Antibody Fv variants against a Rhizobium heme-binding protein

The target is a heme-binding protein from Rhizobium, possibly a single domain of it: MSKTSIVREAFAISLETATRLVSAAIASEERQSIPMSVVVVDAAGQLVHASRMDGATLLSYEVAQRKAWTAAMTGFDTDGVRHFIESDAGSLRSMPHLPGFSVVSGGLPIIVDKRCVGAIGVSGGPAPIDLAVAKVALESL

The starting Fv, with VH and VL each numbered sequentially: VH: EVQLVESGGGLVQPGGSLRLSCAASGFTLGNLNIHWVRQAPGKGLEWVAYIRLYEKSGDYADSVKGRFTISADTSKNTAYLQMNSLRAEDTAVYYCSREALYYSPFWFLAYWGQGTLVTVSS VL: DIQMTQSPSSLSASVGDRVTITCRASQAINNDLAWYQQKPGKAPKLLIYAASSLESGVPSRFSGSGSGTDFTLTISSLQPEDFATYYCQSDSSGITFGQGTKVEIK

Backbone model:
């Protein structure tokens, strides 16, 4: 007898884990003391935890949120999404108009056992540094 | 720093048994899956098995199914590959590897141990 | 099951050469493709994931392209440390590796 016809189970990142990720990103040597915004969202792209460091621009928070949202909605890092849409003209012209979309480097999905449970977005430095910070944060798990 | 260290390889006769260990550091087993990949001398890479600690289950390549069992001891942060009924074609360097969960929904292997040699010979 | 076929099986090249290695999947795998480098006596190292995304710490002279069934690893200017065997890998029907391509010094 199946119980899945009306509902299904889903997994989402916990606040405890999201808080740990943000703290690891802020503490990381990879950040090179650049003030940044760090955003963790759940698999539905909804905010779980974030920090905007003193000295980080307000734009960095908006962009970090968009990087996280995009990684959560696609299940791919924002670099991978960018490469994908660059290969299809319709996608390239259409997808950047989605609210909250960004393919700037520094967004990573959080994948556990092939399931996206959330995503992290980092912004405030050069794109390679933002990505390095996001990656080292995830490796702290 | 993430590290994986294999041990337990050696010479064994056909039909014998051997247990490989994969000691993990820099991350906690149970959050990420561990894979075993082997490479026969002069040959390519062959995926062997993985363990899903969350579900306490494993999956195996057809060539080893029923003969190999993967397990883990989370208190020692160590995964194991129990190899029974060994055959000459099981001769290989055995690597343990951690999947790259944070890059995509696909299983790509970001971290590898140094490997341990298993030789099955009379 | 999905088979991954690499070509060539080996090649000789000089430092500075542009090197291209291909991998063909027996059926469509979209971008479910990684590339690994392996030096003798060492474990493989992940270079490219999701067909075209560069792993952290990998030099920019490495690039991946393709989708569906046909994929390419390119080294834009071969360096002495790039002489190795390269493998492609997919997980579409379980983790499956190509047979490898050995890149040798000329």
């Amino acid at each position: 007898m199946s119980k899945t016809s009306i509902v299904r189970e889903a997994f989402a990142i916990s606040l405890e884990t999201a808080t740990r990720l943000v703290s690891a990103a802020i503490a990381s040597e990879e950040r090179q003391s650049i003030p940044m915004s760090v955003v963790v969202v759940d698999a539905a792209g909804q905010l779980v935890h974030a920090s905007r460091m003193d000295g980080a621009t307000l734009l960095s928070y908006e962009v970090a949120q968009r990087k996280a949202w995009t990684a959560a909605m696609t299940g791919f890092d924002t670099d991978g999404v960018r490469h994908f849409i660059e290969s299809d003209a319709g996608s390239l012209r259409s997808m950047p108009h989605l609210p909250g979309f960004s393919v700037v480097s520094g967004g990573l999905p959080i994948i556990v056992d092939k399931r996206c449970v959330g995503a992290i977005g980092v912004s405030g430095g050069p794109a390679p540094i933002d990505l390095a910070v996001a990656k080292v944060a995830l490796e702290s798990l | 720093e993430v590290q994986l260290v294999e041990s337990g390889g050696g010479l064994v006769q056909p039909g014998g048994s051997l247990r490989l260990s994969c000691a993990a550091s820099g991350f906690t087993l149970g959050n990420l899956n561990i894979h075993w990949v082997r490479q026969a001398p002069g040959k390519g890479l062959e995926w062997v098995a993985y363990i899903r600690l969350y579900e306490k289950s494993g999956d195996y390549a057809d060539s080893v199914k029923g003969r190999f069992t993967i397990s883990a001891d989370t208190s020692k942060n160590t995964a194991y590959l129990q190899m029974n009924s060994l055959r000459a074609e099981d001769t290989a360097v055995y690597y343990c590897s951690r999947e790259a969960l944070y890059y995509s929904p696909f299983w790509f292997l970001a971290y590898w141990g140094q490997g341990t040699l298993v030789t099955v010979s009379s | 099951d999905i088979q991954m076929t690499q070509s060539p099986s080996s090649l000789s090249a000089s430092v500075g050469d542009r090197v291209t290695i291909t991998c063909r999947a027996s059926q469509a795998i979209n971008n479910d493709l990684a590339w690994y480098q392996q030096k003798p006596g060492k474990a493989p190292k992940l270079l490219i994931y999701a067909a075209s995304s560069l792993e952290s710490g990998v030099p920019s002279r490495f690039s991946g392209s393709g989708s569906g069934t046909d994929f390419t690893l390119t080294i834009s200017s071969l360096q002495p440390e790039d002489f190795a065997t390269y493998y492609c890998q997919s997980d579409s029907s379980g983790i499956t590796f190509g047979q490898g391509t050995k890149v040798e010094i000329k």

Every structure and every effect on binding described here is computed, not measured.

Candidate 1. We begin in CDR-H3 with VH L101→P and VH Y102→A. L101 grazes target I111 and V112, while Y102 lies against L138, E139 and L141. Carrying both replacements, the binder is predicted to attach less firmly, so the starting design remains the current lead. The complex cannot be modelled reliably. Alanine gives up the aromatic surface and proline constrains the backbone, and either could be responsible.

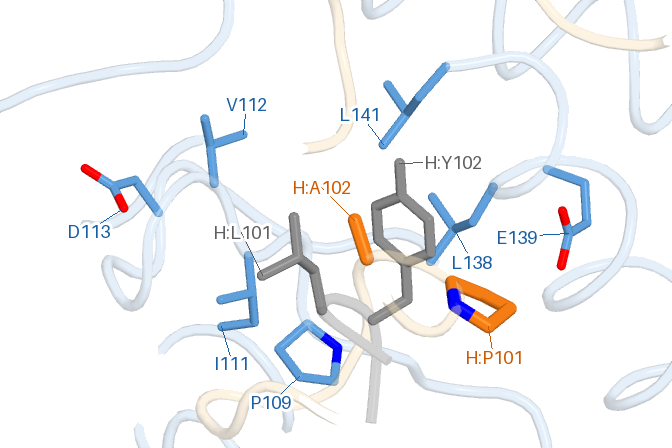
VH L101→P and Y102→A near target I111, V112, L138, E139 and L141, with old side chains gray, new ones orange and target residues blue. Only one of the repeated predictions is pictured each time, with dashes for its possible hydrogen bonds; the text goes by what most predictions agree on, which may be fewer bonds.

Candidate 2. Next come VH G26→R in CDR-H1 and VL N31→V in CDR-L1. The glycine has no consistent partner, and the asparagine just brushes target F76. With these changes, predicted binding stays about level, and the current lead stands. Both positions seem peripheral, though there is no dependable pose to confirm that.

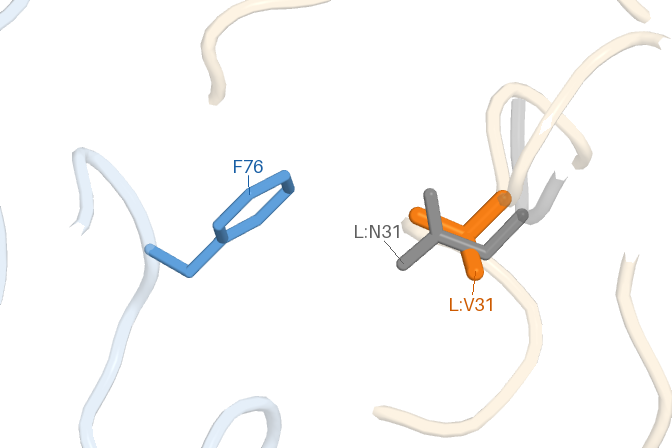
VL N31→V beside target F76.

Candidate 3. VH F106→Y and VH W107→N alter neighbouring CDR-H3 aromatics, which rest on target F76 and K114 respectively. Owing to the pair, the modelled complex weakens, and neither is kept. The pose is uncertain. Asparagine probably cannot cover the lysine's aliphatic stem as tryptophan does, but the tyrosine's hydroxyl might also be at fault.

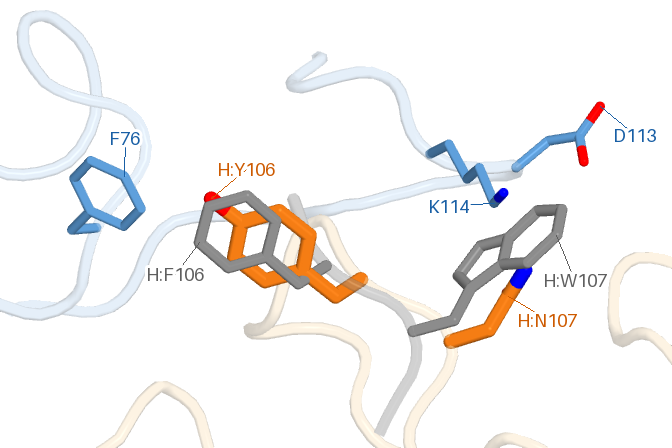
VH F106→Y and W107→N with target F76, D113 and K114.

Candidate 4. VL S53→N changes a CDR-L2 serine in light contact with target D77 and G80. From what the model says, this likely diminishes binding, so serine stays. Asparagine may be too bulky here, but without a trustworthy pose that is a guess.

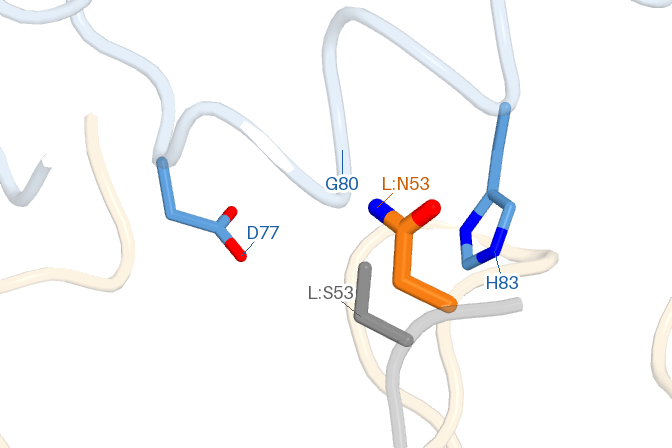
VL S53→N near target D77, G80 and H83.

Candidate 5. VH Y102→K replaces the ring lying on target L138, E139 and L141, and VL E55→Q neutralizes a CDR-L2 residue just within reach of target K135. Against the current lead, the prediction is worse, and both are dropped. No clear binding mode emerges. Lysine could in principle pair with E139, but it is a poor substitute for a ring against leucines, and glutamine may forfeit some attraction to K135.

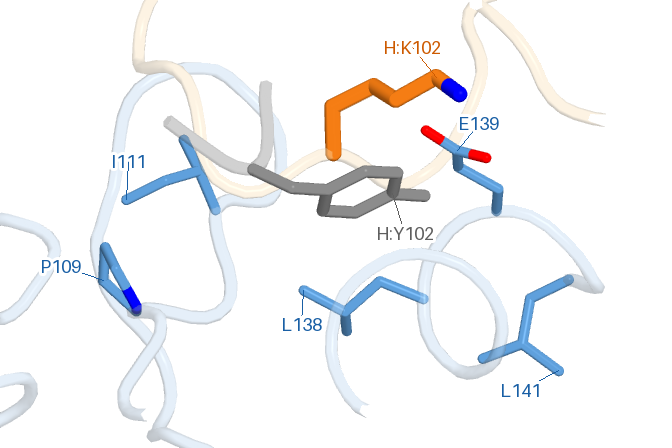
VH Y102→K with target I111, L138, E139 and L141.

Candidate 6. VH Y102→A returns, now with VH P105→D. The tyrosine contacts target L138, E139 and L141, and the proline sits against F76. So changed, the binder is expected to hold less firmly, and the current lead remains. Again the placement is unreliable. Every candidate that removes Y102 has fared worse, which suggests the ring matters, but each carries a second change, here a charge beside a phenyl ring.

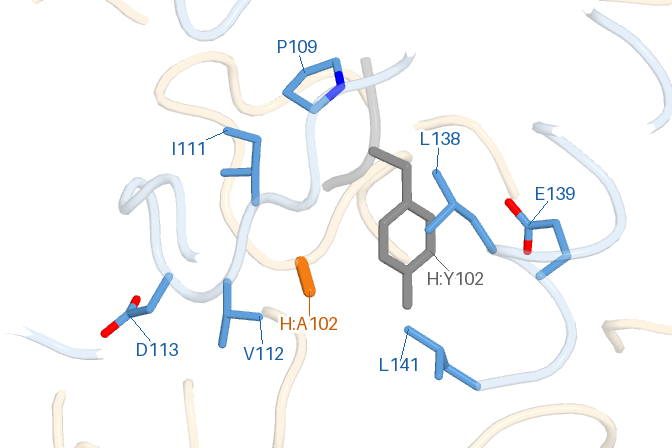
VH Y102→A, laid onto the earlier design's pose, near target I111, L138, E139 and L141.

Candidate 7. VH Y54→R in CDR-H2 is paired with VH S104→G in CDR-H3. The tyrosine skims target F11, and the serine presses against F76. Make these replacements and predicted binding goes up, so this becomes the current lead. R54 forms a salt bridge with target D113, while G104 lightly meets G75, F76, P109 and I111. Elsewhere, VH L101 settles against L138 and VL S56 gains a hydrogen bond to K135. Glycine may let the loop seat more closely, though its share cannot be separated from the arginine's.

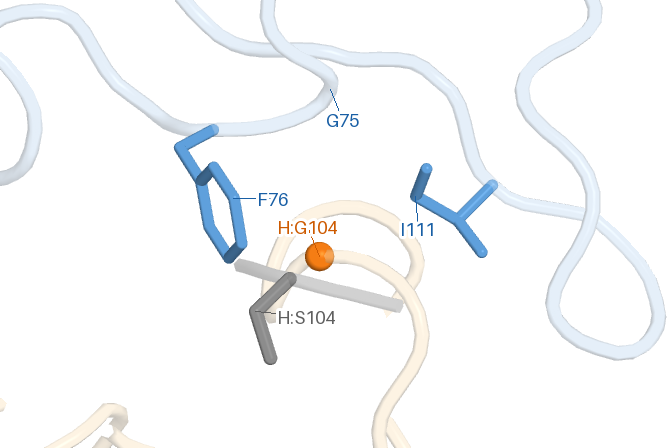
VH S104→G next to target G75, F76 and I111.

Candidate 8. VH L109→F changes a CDR-H3 residue with no steady partner on the target, and VL S56→L changes the CDR-L2 serine bonded to target K135. The computed complex strengthens with this pair, and both join the current lead. L56 lies against target A132 and K135, F109 still makes no lasting contact, and VH R54 now sits near the like charge of target R115. Leucine plausibly suits the helix's methyl group and lysine stem, although F109 could help indirectly by bracing the loop.

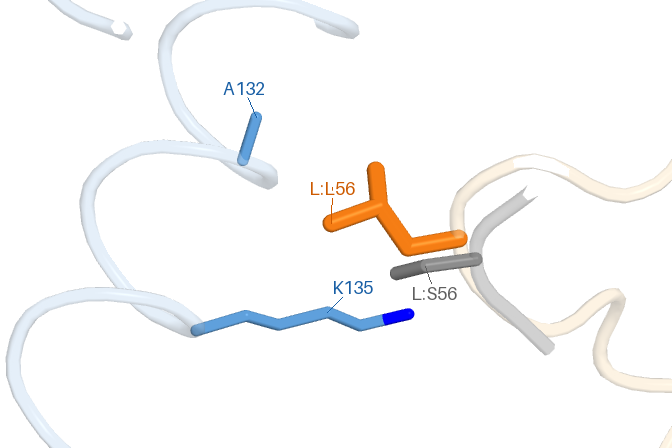
VL S56→L beside target A132 and K135.

Candidate 9. We now try VH R54→K and VH G104→D. The arginine bridges to target D113 near R115, and the glycine lies lightly against G75, F76 and I111. The model says binding likely falls sharply, so both are set aside. It finds no convincing pose. Since lysine preserves the charge, I suspect the aspartate, which brings bulk and a carboxylate to a largely nonpolar spot, but neither is tested alone.

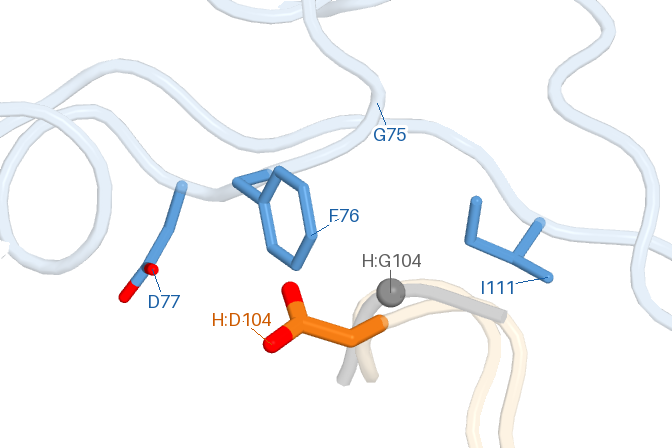
VH G104→D among target G75, F76, D77 and I111.

Candidate 10. VH T28→H in CDR-H1 goes with VL N31→E. The old residues make glancing contact with target L141 and F76, respectively. This candidate is predicted to be worse than the current lead and is not kept. Neither new side chain engages the target consistently. VH R54 moves away from target D113 and R115, and VH L101 loses L138, so the cost may come from a shift in the whole fit.

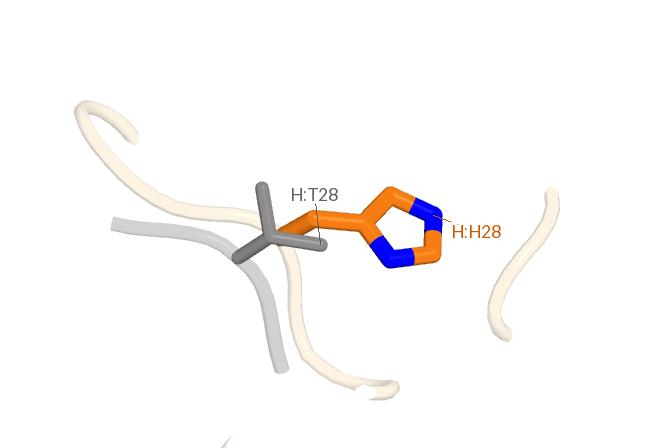
VH T28→H, with no target residue close enough to draw.

Candidate 11. VH N33→R in CDR-H1 and VL Y49→L in the framework replace residues that hydrogen-bond to target D113 and D77, respectively. Carrying them, the binder is predicted to attach far less firmly, and the current lead holds. The model cannot place it with confidence. Leucine has no hydroxyl to offer D77, and arginine, despite its complementary charge, may be too long for the space beside D113.

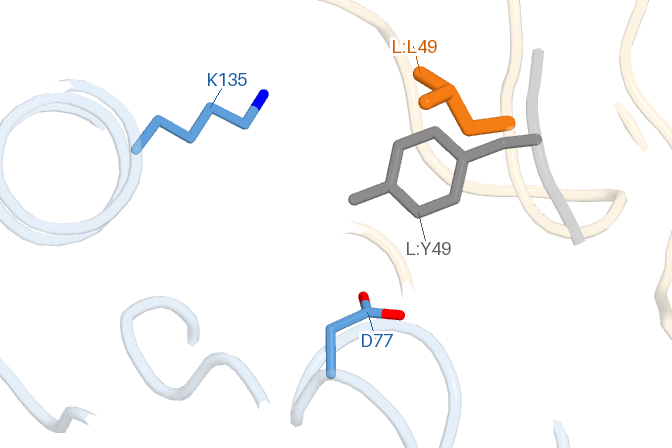
VL Y49→L near target D77 and K135.

Candidate 12. VH P105→Y alone replaces the proline resting on target F76. With this change, expected binding goes down, so proline stays. The tyrosine reaches target G75, I111, K114 and C116, and VL Y49 now leans on K135. However, Y49 loses its hydrogen bond to D77, VH Y111 loses its bond to target E139, and VH L101 leaves L138. The larger ring seems to find new contacts by disturbing established ones, and proline's rigidity may also be missed.

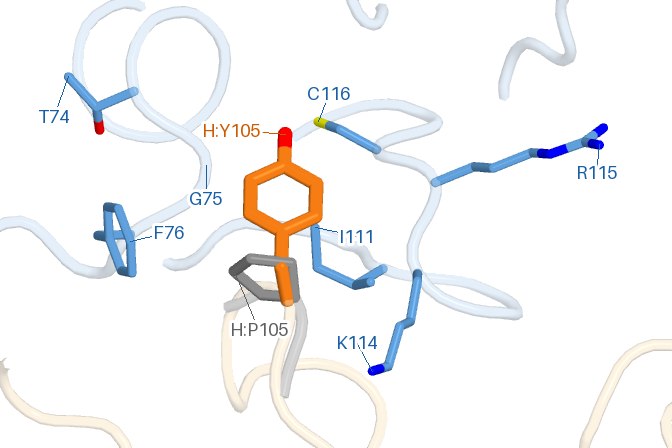
VH P105→Y among target G75, F76, I111, K114 and C116.

Candidate 13. VL N31→F changes the residue at the edge of target F76, and VL D91→N changes the CDR-L3 aspartate salt-bridged to target K114. Owing to these replacements, the modelled complex weakens greatly, and both are discarded. F31 finds target F84, but N91 only brushes K114, and VH R54 parts from D113 and R115. Losing the K114 ion pair is the likeliest cause, though the phenylalanine may contribute.

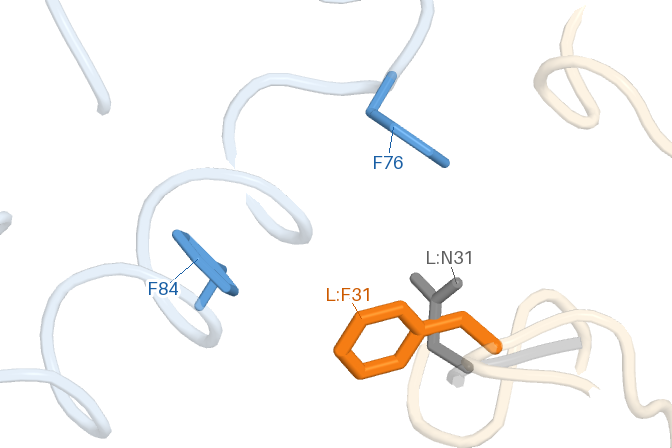
VL N31→F with target F76 and F84.

Candidate 14. VH N31→D changes a CDR-H1 residue that, in the current lead, grazes target V112. From what the model says, this likely enhances binding, and it is carried forward. D31 makes the same faint contact, VH R54 leaves target D113 and R115, and VH Y111 loses its hydrogen bond to E139. The contacts do not explain the gain, but they suggest the R54 salt bridge is dispensable.

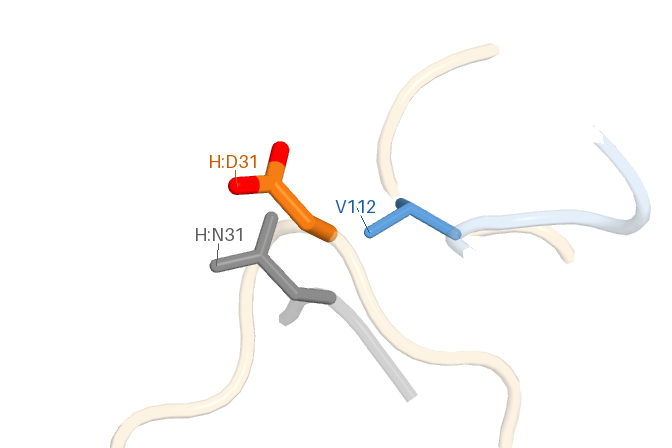
VH N31→D beside target V112.

Candidate 14 is the best design overall, with a confidently modelled interface and far better predicted binding than the start. It carries VH N31→D, Y54→R, S104→G and L109→F, plus VL S56→L: VH: EVQLVESGGGLVQPGGSLRLSCAASGFTLGDLNIHWVRQAPGKGLEWVAYIRLREKSGDYADSVKGRFTISADTSKNTAYLQMNSLRAEDTAVYYCSREALYYGPFWFFAYWGQGTLVTVSS VL: DIQMTQSPSSLSASVGDRVTITCRASQAINNDLAWYQQKPGKAPKLLIYAASSLELGVPSRFSGSGSGTDFTLTISSLQPEDFATYYCQSDSSGITFGQGTKVEIK

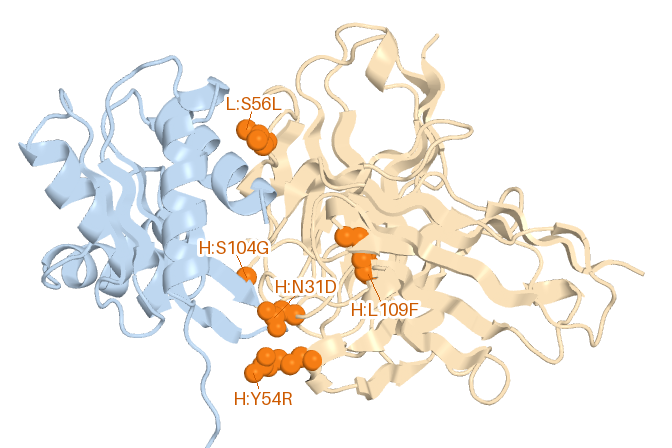
The final complex, target pale blue and binder pale orange, with side chains that differ from the start as orange spheres.

The predictions favor nonpolar and aromatic side chains along the target's last helix. VH L101 covers L138 and L141 and makes a backbone hydrogen bond to strand residue I111. VH Y102 lies on L108, K135 and L138 and hydrogen-bonds to E139, while VL L56 covers A132 and K135. At target F76, they favor proline at VH 105 and phenylalanine at VH 106, with glycine at VH 104 alongside.

The target's charged loop residues appear to want well-placed partners: VH N33 and R52 for D113, VL D91 and VH W107 for K114, and VL Y49 for D77. Aspartate is preferred to asparagine at VH 31, and the arginine retained at VH 54 ends up against target F11.

The predictions argue against acids at VH 104 or 105, a bulky ring at VH 105, asparagine at VL 53, loss of the CDR-H3 aromatics, and disturbing VH N33, VL Y49 or VL D91. Of these warnings, only VH P105→Y and VL S53→N rest on replacements tested alone.